Mutations in a minibinder against L-2-amino-thiazoline-4-carboxylic acid hydrolase

Target, bacterial L-2-amino-thiazoline-4-carboxylic acid hydrolase: MRCGCFQGERLTTDAGTKSLKGLKKTLFTLPARMVFEMKILACTDDRLDIDFHYCPLVAAWQSQGATNERIAELCDIAMQGDRGIARSFGCKLELGETIANGYDKCEIRFKRLE

Starting binder: PSEKEKTRKRMLMAMIMFAKERAGDKADEIIKLLKKGDKKSYKKAVKILKEYVPGMLAAVADPFLMLVENQ

Here is the predicted structure of the unmutated complex.
Amino acid sequence: MRCGCFQGERLTTDAGTKSLKGLKKTLFTLPARMVFEMKILACTDDRLDIDFHYCPLVAAWQSQGATNERIAELCDIAMQGDRGIARSFGCKLELGETIANGYDKCEIRFKRLE
Amino acid sequence: PSEKEKTRKRMLMAMIMFAKERAGDKADEIIKLLKKGDKKSYKKAVKILKEYVPGMLAAVADPFLMLVENQ
């Protein structure tokens, strides 16, 4: 699914910039932080580091009876949109630990490319 | 309330707030549909909302429909 690239273009237009501060302001707003229980660890021009302590995607897939293996697969597919957003801002999205893989949090890392 | 119901309520509230923040002229329509609360109205609201909400935030809408589909 290529929806992330389209959404990324909308985000850069709304922010008026490709800065990671702009991305944080437009994508990681208060409602998003509430839903995913986000903790912003760093936000500079070169990196945006966020931990998510709750994942509604995993919770919904679990409620439908999906196996742990299926949930990990679905999570990876869902993250393709976020990878597209990162590319639109000139960044690479790197994932650390994830709730979908059985950890306590999702480690979301945007890193400036050039 | 159950964890499933807590999750559904969080997603619903987030979609209302996202609509107010991002959907401009369409916000009232989305919110009216979300408040009506039947499956058809939720699907319509989500379809409209996805045109305005960033990709990660749109990822809330699909899990919400999955929870609603299962009652």

All structures and changes in binding described here are computed predictions, not measurements.

Round 1. The predicted effect of E3R + A59N was neutral. In helix 1, Arg3 formed a salt bridge with target Glu37, hydrogen-bonded to the His53 backbone and lay against Tyr54, where the binder's Glu3 had made no lasting contact. In helix 4, Asn59 gave up alanine's contact with target Leu57. The pose shifted and the binder's Arg22 lost its salt bridge to target Asp14, so gains and losses may have cancelled. The starting design remained the running best.

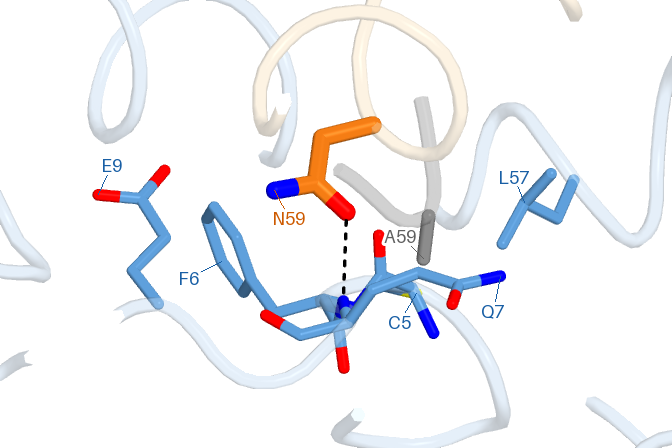
A59N near target Cys5, Phe6, Gln7, Glu9 and Leu57, with the old side chain gray, the new one orange and target residues blue. The close-ups each come from a single predicted structure, whose polar contacts are dashed; some don't hold up in repeat predictions, and the text doesn't count them.

Round 2. K26D made no appreciable difference to predicted binding and was not kept. Neither lysine nor aspartate at this helix 2 position engaged the target, which probably explains why reversing the charge mattered so little.

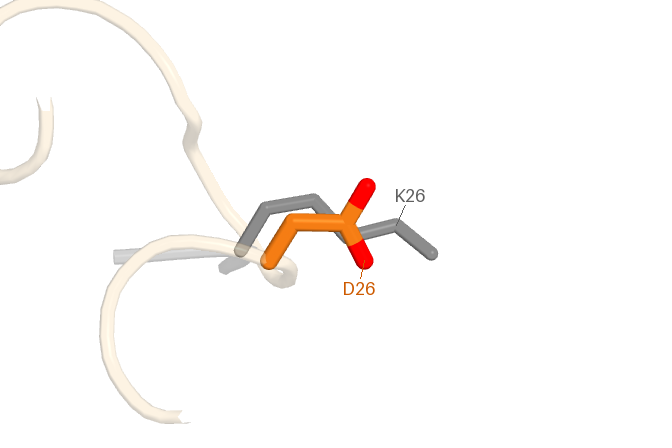
K26D, with no target residue close enough to be drawn.

Round 3. E51D + A61P had a positive predicted effect and became the running best. In helix 3, the backbone hydrogen bond from Glu51 to target Arg10 was no longer steady with Asp51. Position 61 in helix 4 stayed clear of the target as either alanine or proline, and the binder's Arg22, Met66 and Leu67 also lost interactions. The contacts did not explain the gain.

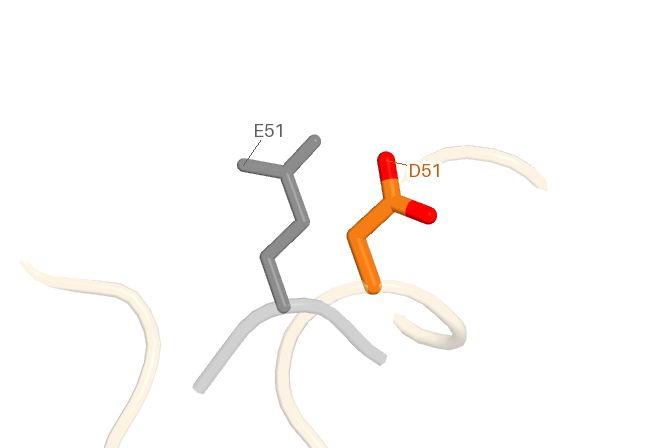
E51D, with no target residue near enough to show.

Round 4. For P54I + L57N, the predicted effect was strongly negative, and the pair was dropped. The binder's loop residue Pro54 had rested against target Gln7 and Leu27, and its Leu57, in helix 4, against target Leu27 and Ala32. The variant could not be placed reliably on the target. Losing proline's rigidity, putting a polar amide on a hydrophobic patch, or both could have been responsible.

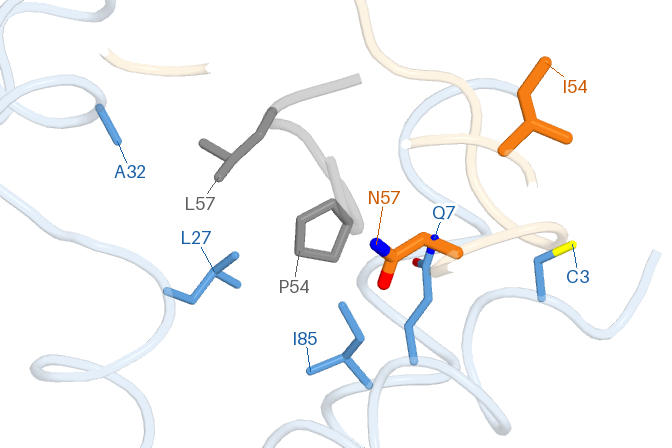
P54I + L57N laid onto the earlier design's pose, with target Cys3, Gln7, Leu27, Ala32 and Ile85.

Round 5. T7S + L57F was neutral in its predicted effect, leaving the running best unchanged. The binder's Thr7 had hydrogen-bonded to target Tyr54 and leaned on it, whereas the smaller serine only grazed it. Phe57 kept neither of leucine's contacts with target Leu27 and Ala32. The binder adopted a different pose, so this was weak evidence that the original site could accept either residue.

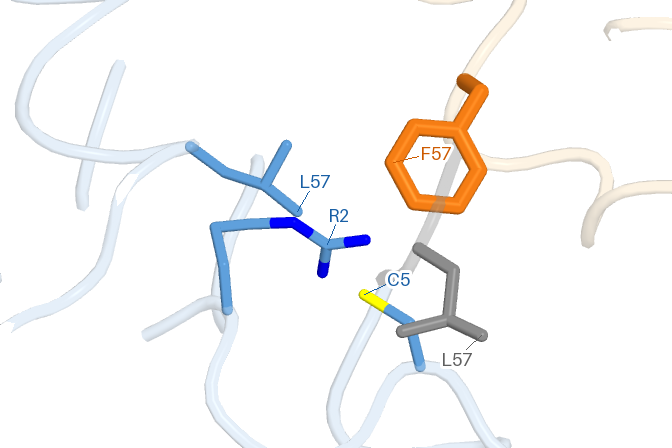
L57F with the old binder laid onto the new pose, near target Arg2, Cys5 and Leu57.

Round 6. The predicted effect of G55D + L67R was negative, and neither mutation was retained. The backbone of the binder's loop residue Gly55 had hydrogen-bonded to target Gln7, while Asp55 met target Ile77 in a different pose. Arg67 in helix 4 lost even leucine's light touch on target Ala60 and Ser63. Either new charge may have suited the original arrangement poorly.

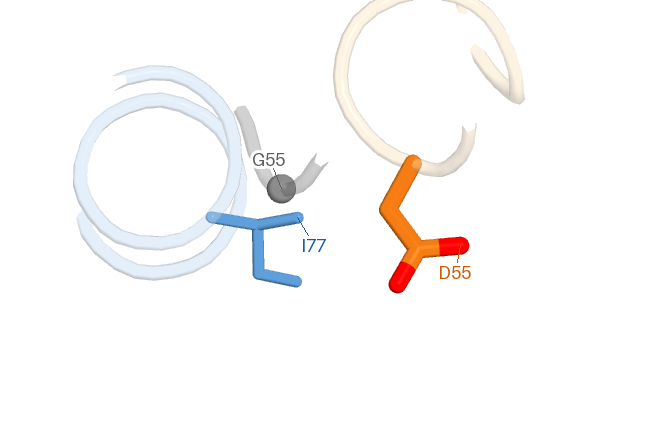
G55D beside target Ile77, with the old binder laid onto the new pose.

Round 7. With R22K + P63V the predicted effect was positive, and both were carried forward. Lys22 preserved arginine's hydrogen bond to the backbone of target Thr26. Val63 kept proline's contact with target Leu57 but exchanged Ala60 for Trp61, and in helix 1 the binder's Met11 gained target Leu57. Valine may have fitted this nonpolar surface better or made helix 4 more regular, though its share of the gain was not isolated.

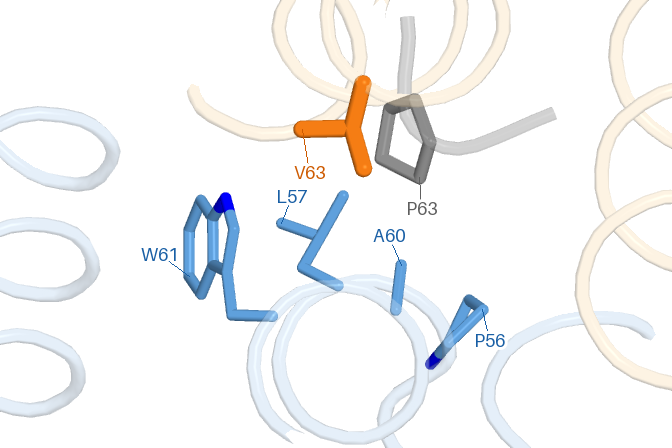
P63V among target Pro56, Leu57, Ala60 and Trp61.

Round 8. E21V + V60W produced a large negative predicted effect and was discarded. The binder's Glu21, in helix 1, had hydrogen-bonded to target Thr29 and lain along Thr29 and Pro31, while its Val60, in helix 4, had sat against target Phe36. No dependable pose emerged for the variant. Valine cannot make that side-chain hydrogen bond, and tryptophan may have been too bulky beside Phe36.

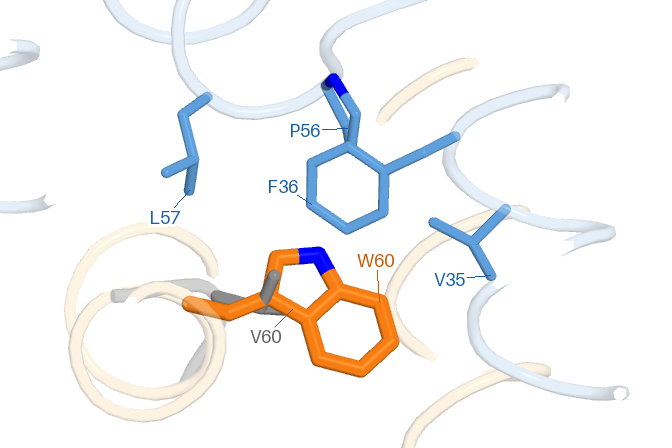
V60W with target Val35, Phe36, Pro56 and Leu57.

Round 9. R10K + V60T was set aside after a negative predicted effect. Lys10 kept the salt bridge to target Glu37 and the contact with Tyr54, but lost arginine's packing and backbone hydrogen bond at target Val35. Thr60, similar to valine in size but polar, only brushed target Phe36. The cost may have come from losing arginine's wider hydrogen-bonding reach, from weaker hydrophobic contact, or from both.

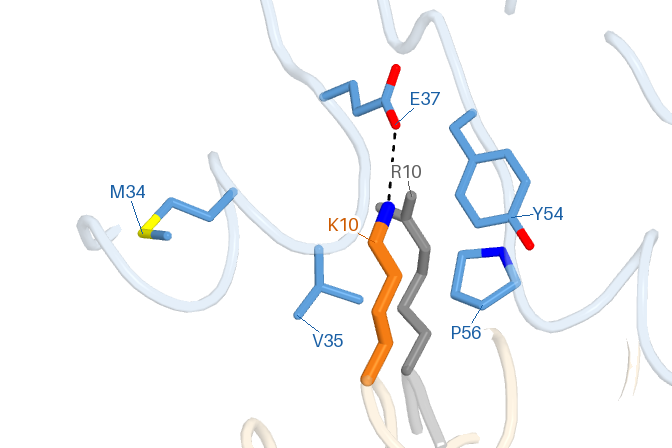
R10K with target Met34, Val35, Glu37, Tyr54 and Pro56.

Round 10. R10N + L67F also came out negative in the prediction and was not adopted. The short, neutral Asn10 lost the salt bridge to target Glu37, the backbone bond to Val35 and the contact with Tyr54. Phe67 skimmed target Pro56 and Ala60, where leucine had settled against Ala60 and Gln64. The binder's Met11 also came away from target Pro56 and Leu57, suggesting a looser fit along both helices.

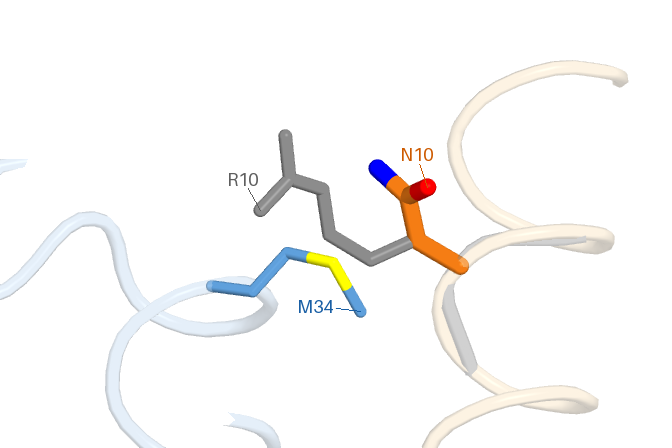
R10N near target Met34, with the old binder laid onto the new pose.

Round 11. G55L alone had a strongly negative predicted effect, so glycine stayed. Leucine touched target Cys3 and Gln7, but the backbone hydrogen bond to Gln7 disappeared. The binder's neighboring Met56 lost target Ala78, and its Phe18 lost target Ala32. Together with round 6, this suggested that the loop needed glycine's small size or backbone freedom.

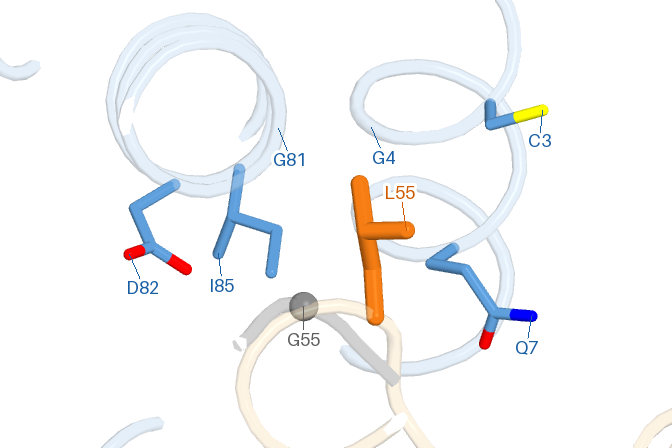
G55L among target Cys3, Gly4, Gln7, Gly81, Asp82 and Ile85.

Round 12. The predicted effect of M11L was positive, making it the new running best. In helix 1, methionine had contacted target Pro56 and Leu57, and leucine retained only Pro56. The contacts therefore did not account for the gain, although a less flexible hydrophobic side chain may cost less to hold in place.

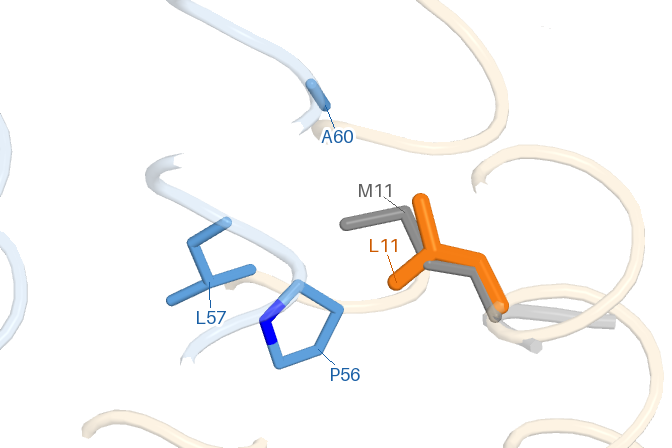
M11L beside target Pro56, Leu57 and Ala60.

Round 13. F18Q + E21L was strongly negative in its predicted effect and went no further. In helix 1, the polar Gln18 lost the contacts that phenylalanine's ring had made with target Pro31 and Ala32. Leu21 still lay against target Thr29 and Pro31 but could not hydrogen-bond to Thr29. Both mutations thus plausibly weakened the hold on the same small patch.

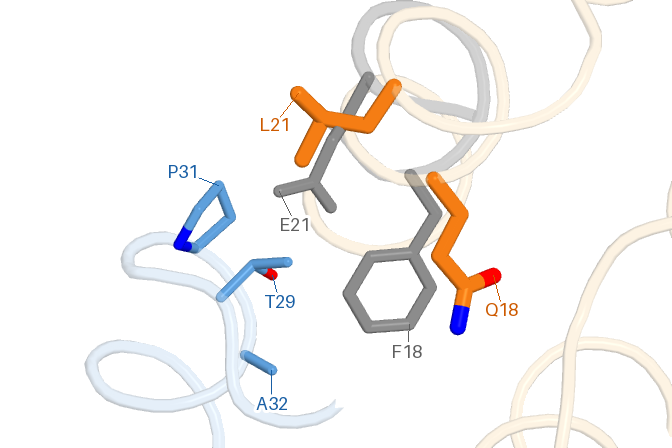
F18Q + E21L facing target Thr29, Pro31 and Ala32.

Round 14. F18W gave a negative predicted effect, and phenylalanine was retained. Tryptophan still covered target Pro31 and Ala32, but contacts elsewhere rearranged. The binder's Leu11 gained target Val35 as its Ala14 lost it, and its Val63 lost target Trp61. The larger ring may have nudged the helices out of their better fit.

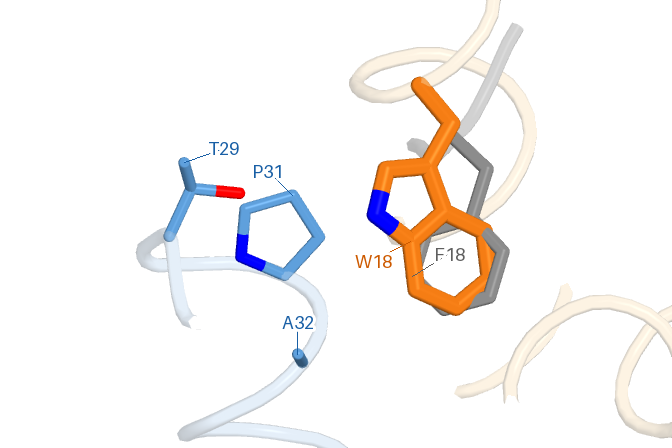
F18W next to target Thr29, Pro31 and Ala32.

Round 15. For M17L the predicted effect was negligible, and the running best stood. Leucine lay against target Pro31 as methionine had, so either hydrophobic side chain seemed adequate at this helix 1 position.

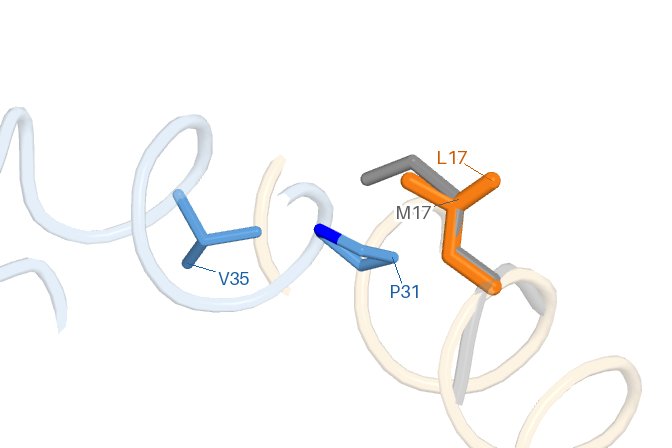
M17L with target Pro31 and Val35.

Round 16. A large negative predicted effect followed E21R + V53A, which was rejected. Arg21 lost glutamate's hydrogen bond to target Thr29 and its contacts with Thr29 and Pro31. The binder's Phe18 came off target Pro31 and Ala32 as well. In the loop, Ala53 made a backbone hydrogen bond to target Gln7, which valine had only grazed. Disruption around position 21 seemed the likelier cause, though the mutations were not tested separately.

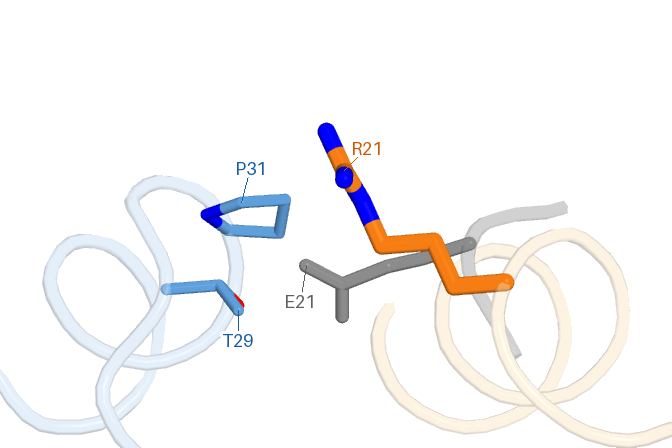
E21R near target Thr29 and Pro31.

Round 17. K4S + T7I had a positive predicted effect, and both mutations were kept. Near the start of helix 1, Ser4 made only glancing contact with target Ser63, on which lysine had rested. Ile7 kept threonine's contacts with target Ala59 and Ala60 but not Pro56. A fully nonpolar side chain may have suited those alanines better, but the contacts alone did not explain the gain or assign it to either mutation.

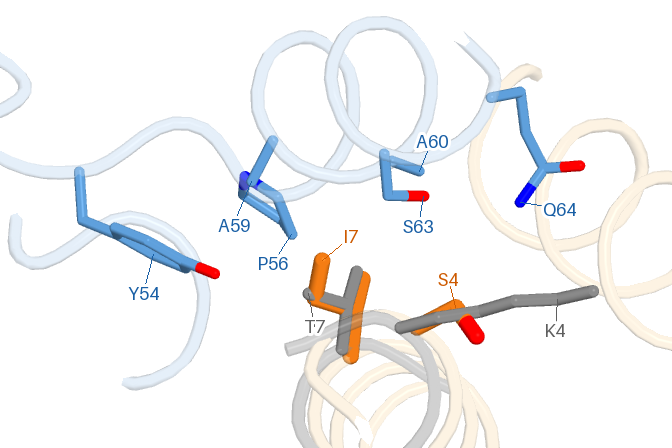
K4S + T7I with target Tyr54, Pro56, Ala59, Ala60, Ser63 and Gln64.

The best design overall carried K4S + T7I + M11L + R22K + E51D + A61P + P63V. Its predicted binding was far better than that of the starting design, and its interface was modelled with confidence.

Final binder: PSESEKIRKRLLMAMIMFAKEKAGDKADEIIKLLKKGDKKSYKKAVKILKDYVPGMLAAVPDVFLMLVENQ

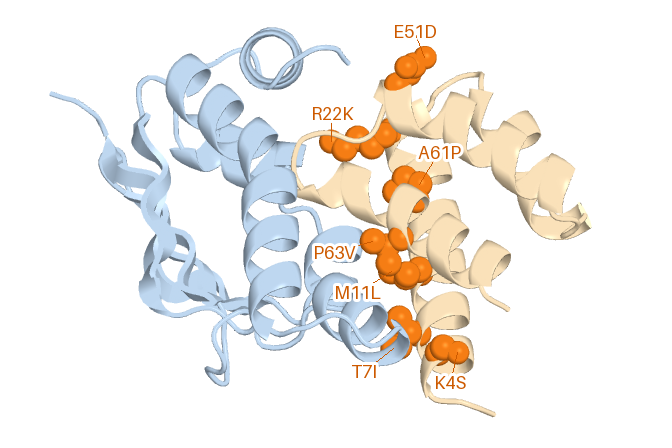
The final complex, with the target pale blue, the binder pale orange and side chains that differ from the start shown as orange spheres.

Against this target, the predictions favored a largely hydrophobic interface with well-placed polar anchors. On binder helix 1, they favored nonpolar Ile7 against target Ala59 and Ala60, Leu11 against Pro56, and a ring of phenylalanine's size at position 18 against Pro31 and Ala32. The binder's Ala14 met target Val35, and either methionine or leucine served at position 17. The favored anchors were the binder's Arg10, bonded to target Glu37 and the backbone of Met34 and Val35, and its Glu21, bonded to target Thr29. Every variant replacing either fared worse, though each carried a second mutation. Lysine at position 22 maintained the bond to the target's Thr26 backbone.

In the binder's loop, the predictions favored keeping Pro54 and especially Gly55, both beside target Gln7. On helix 4, they favored aliphatic side chains: Leu57 and Val60 at target Phe36, Val63 at target Leu57 and Trp61, and Leu67 at target Ala60 and Gln64. The binder's Met56, lying among target Phe36, Phe52, Ala78, Met79 and Asp82, and its Met66, at target Ala60, Trp61 and Gln64, were never varied.

The clearest things to avoid were leucine at binder position 55 and tryptophan at 18, each tested alone. Paired mutations also argued against aspartate at 55, polar residues at 18, 57 and 60, and extra bulk at 60 and 67. New contacts did not guarantee better predicted binding, and the favored mutations mostly left the existing anchors in place.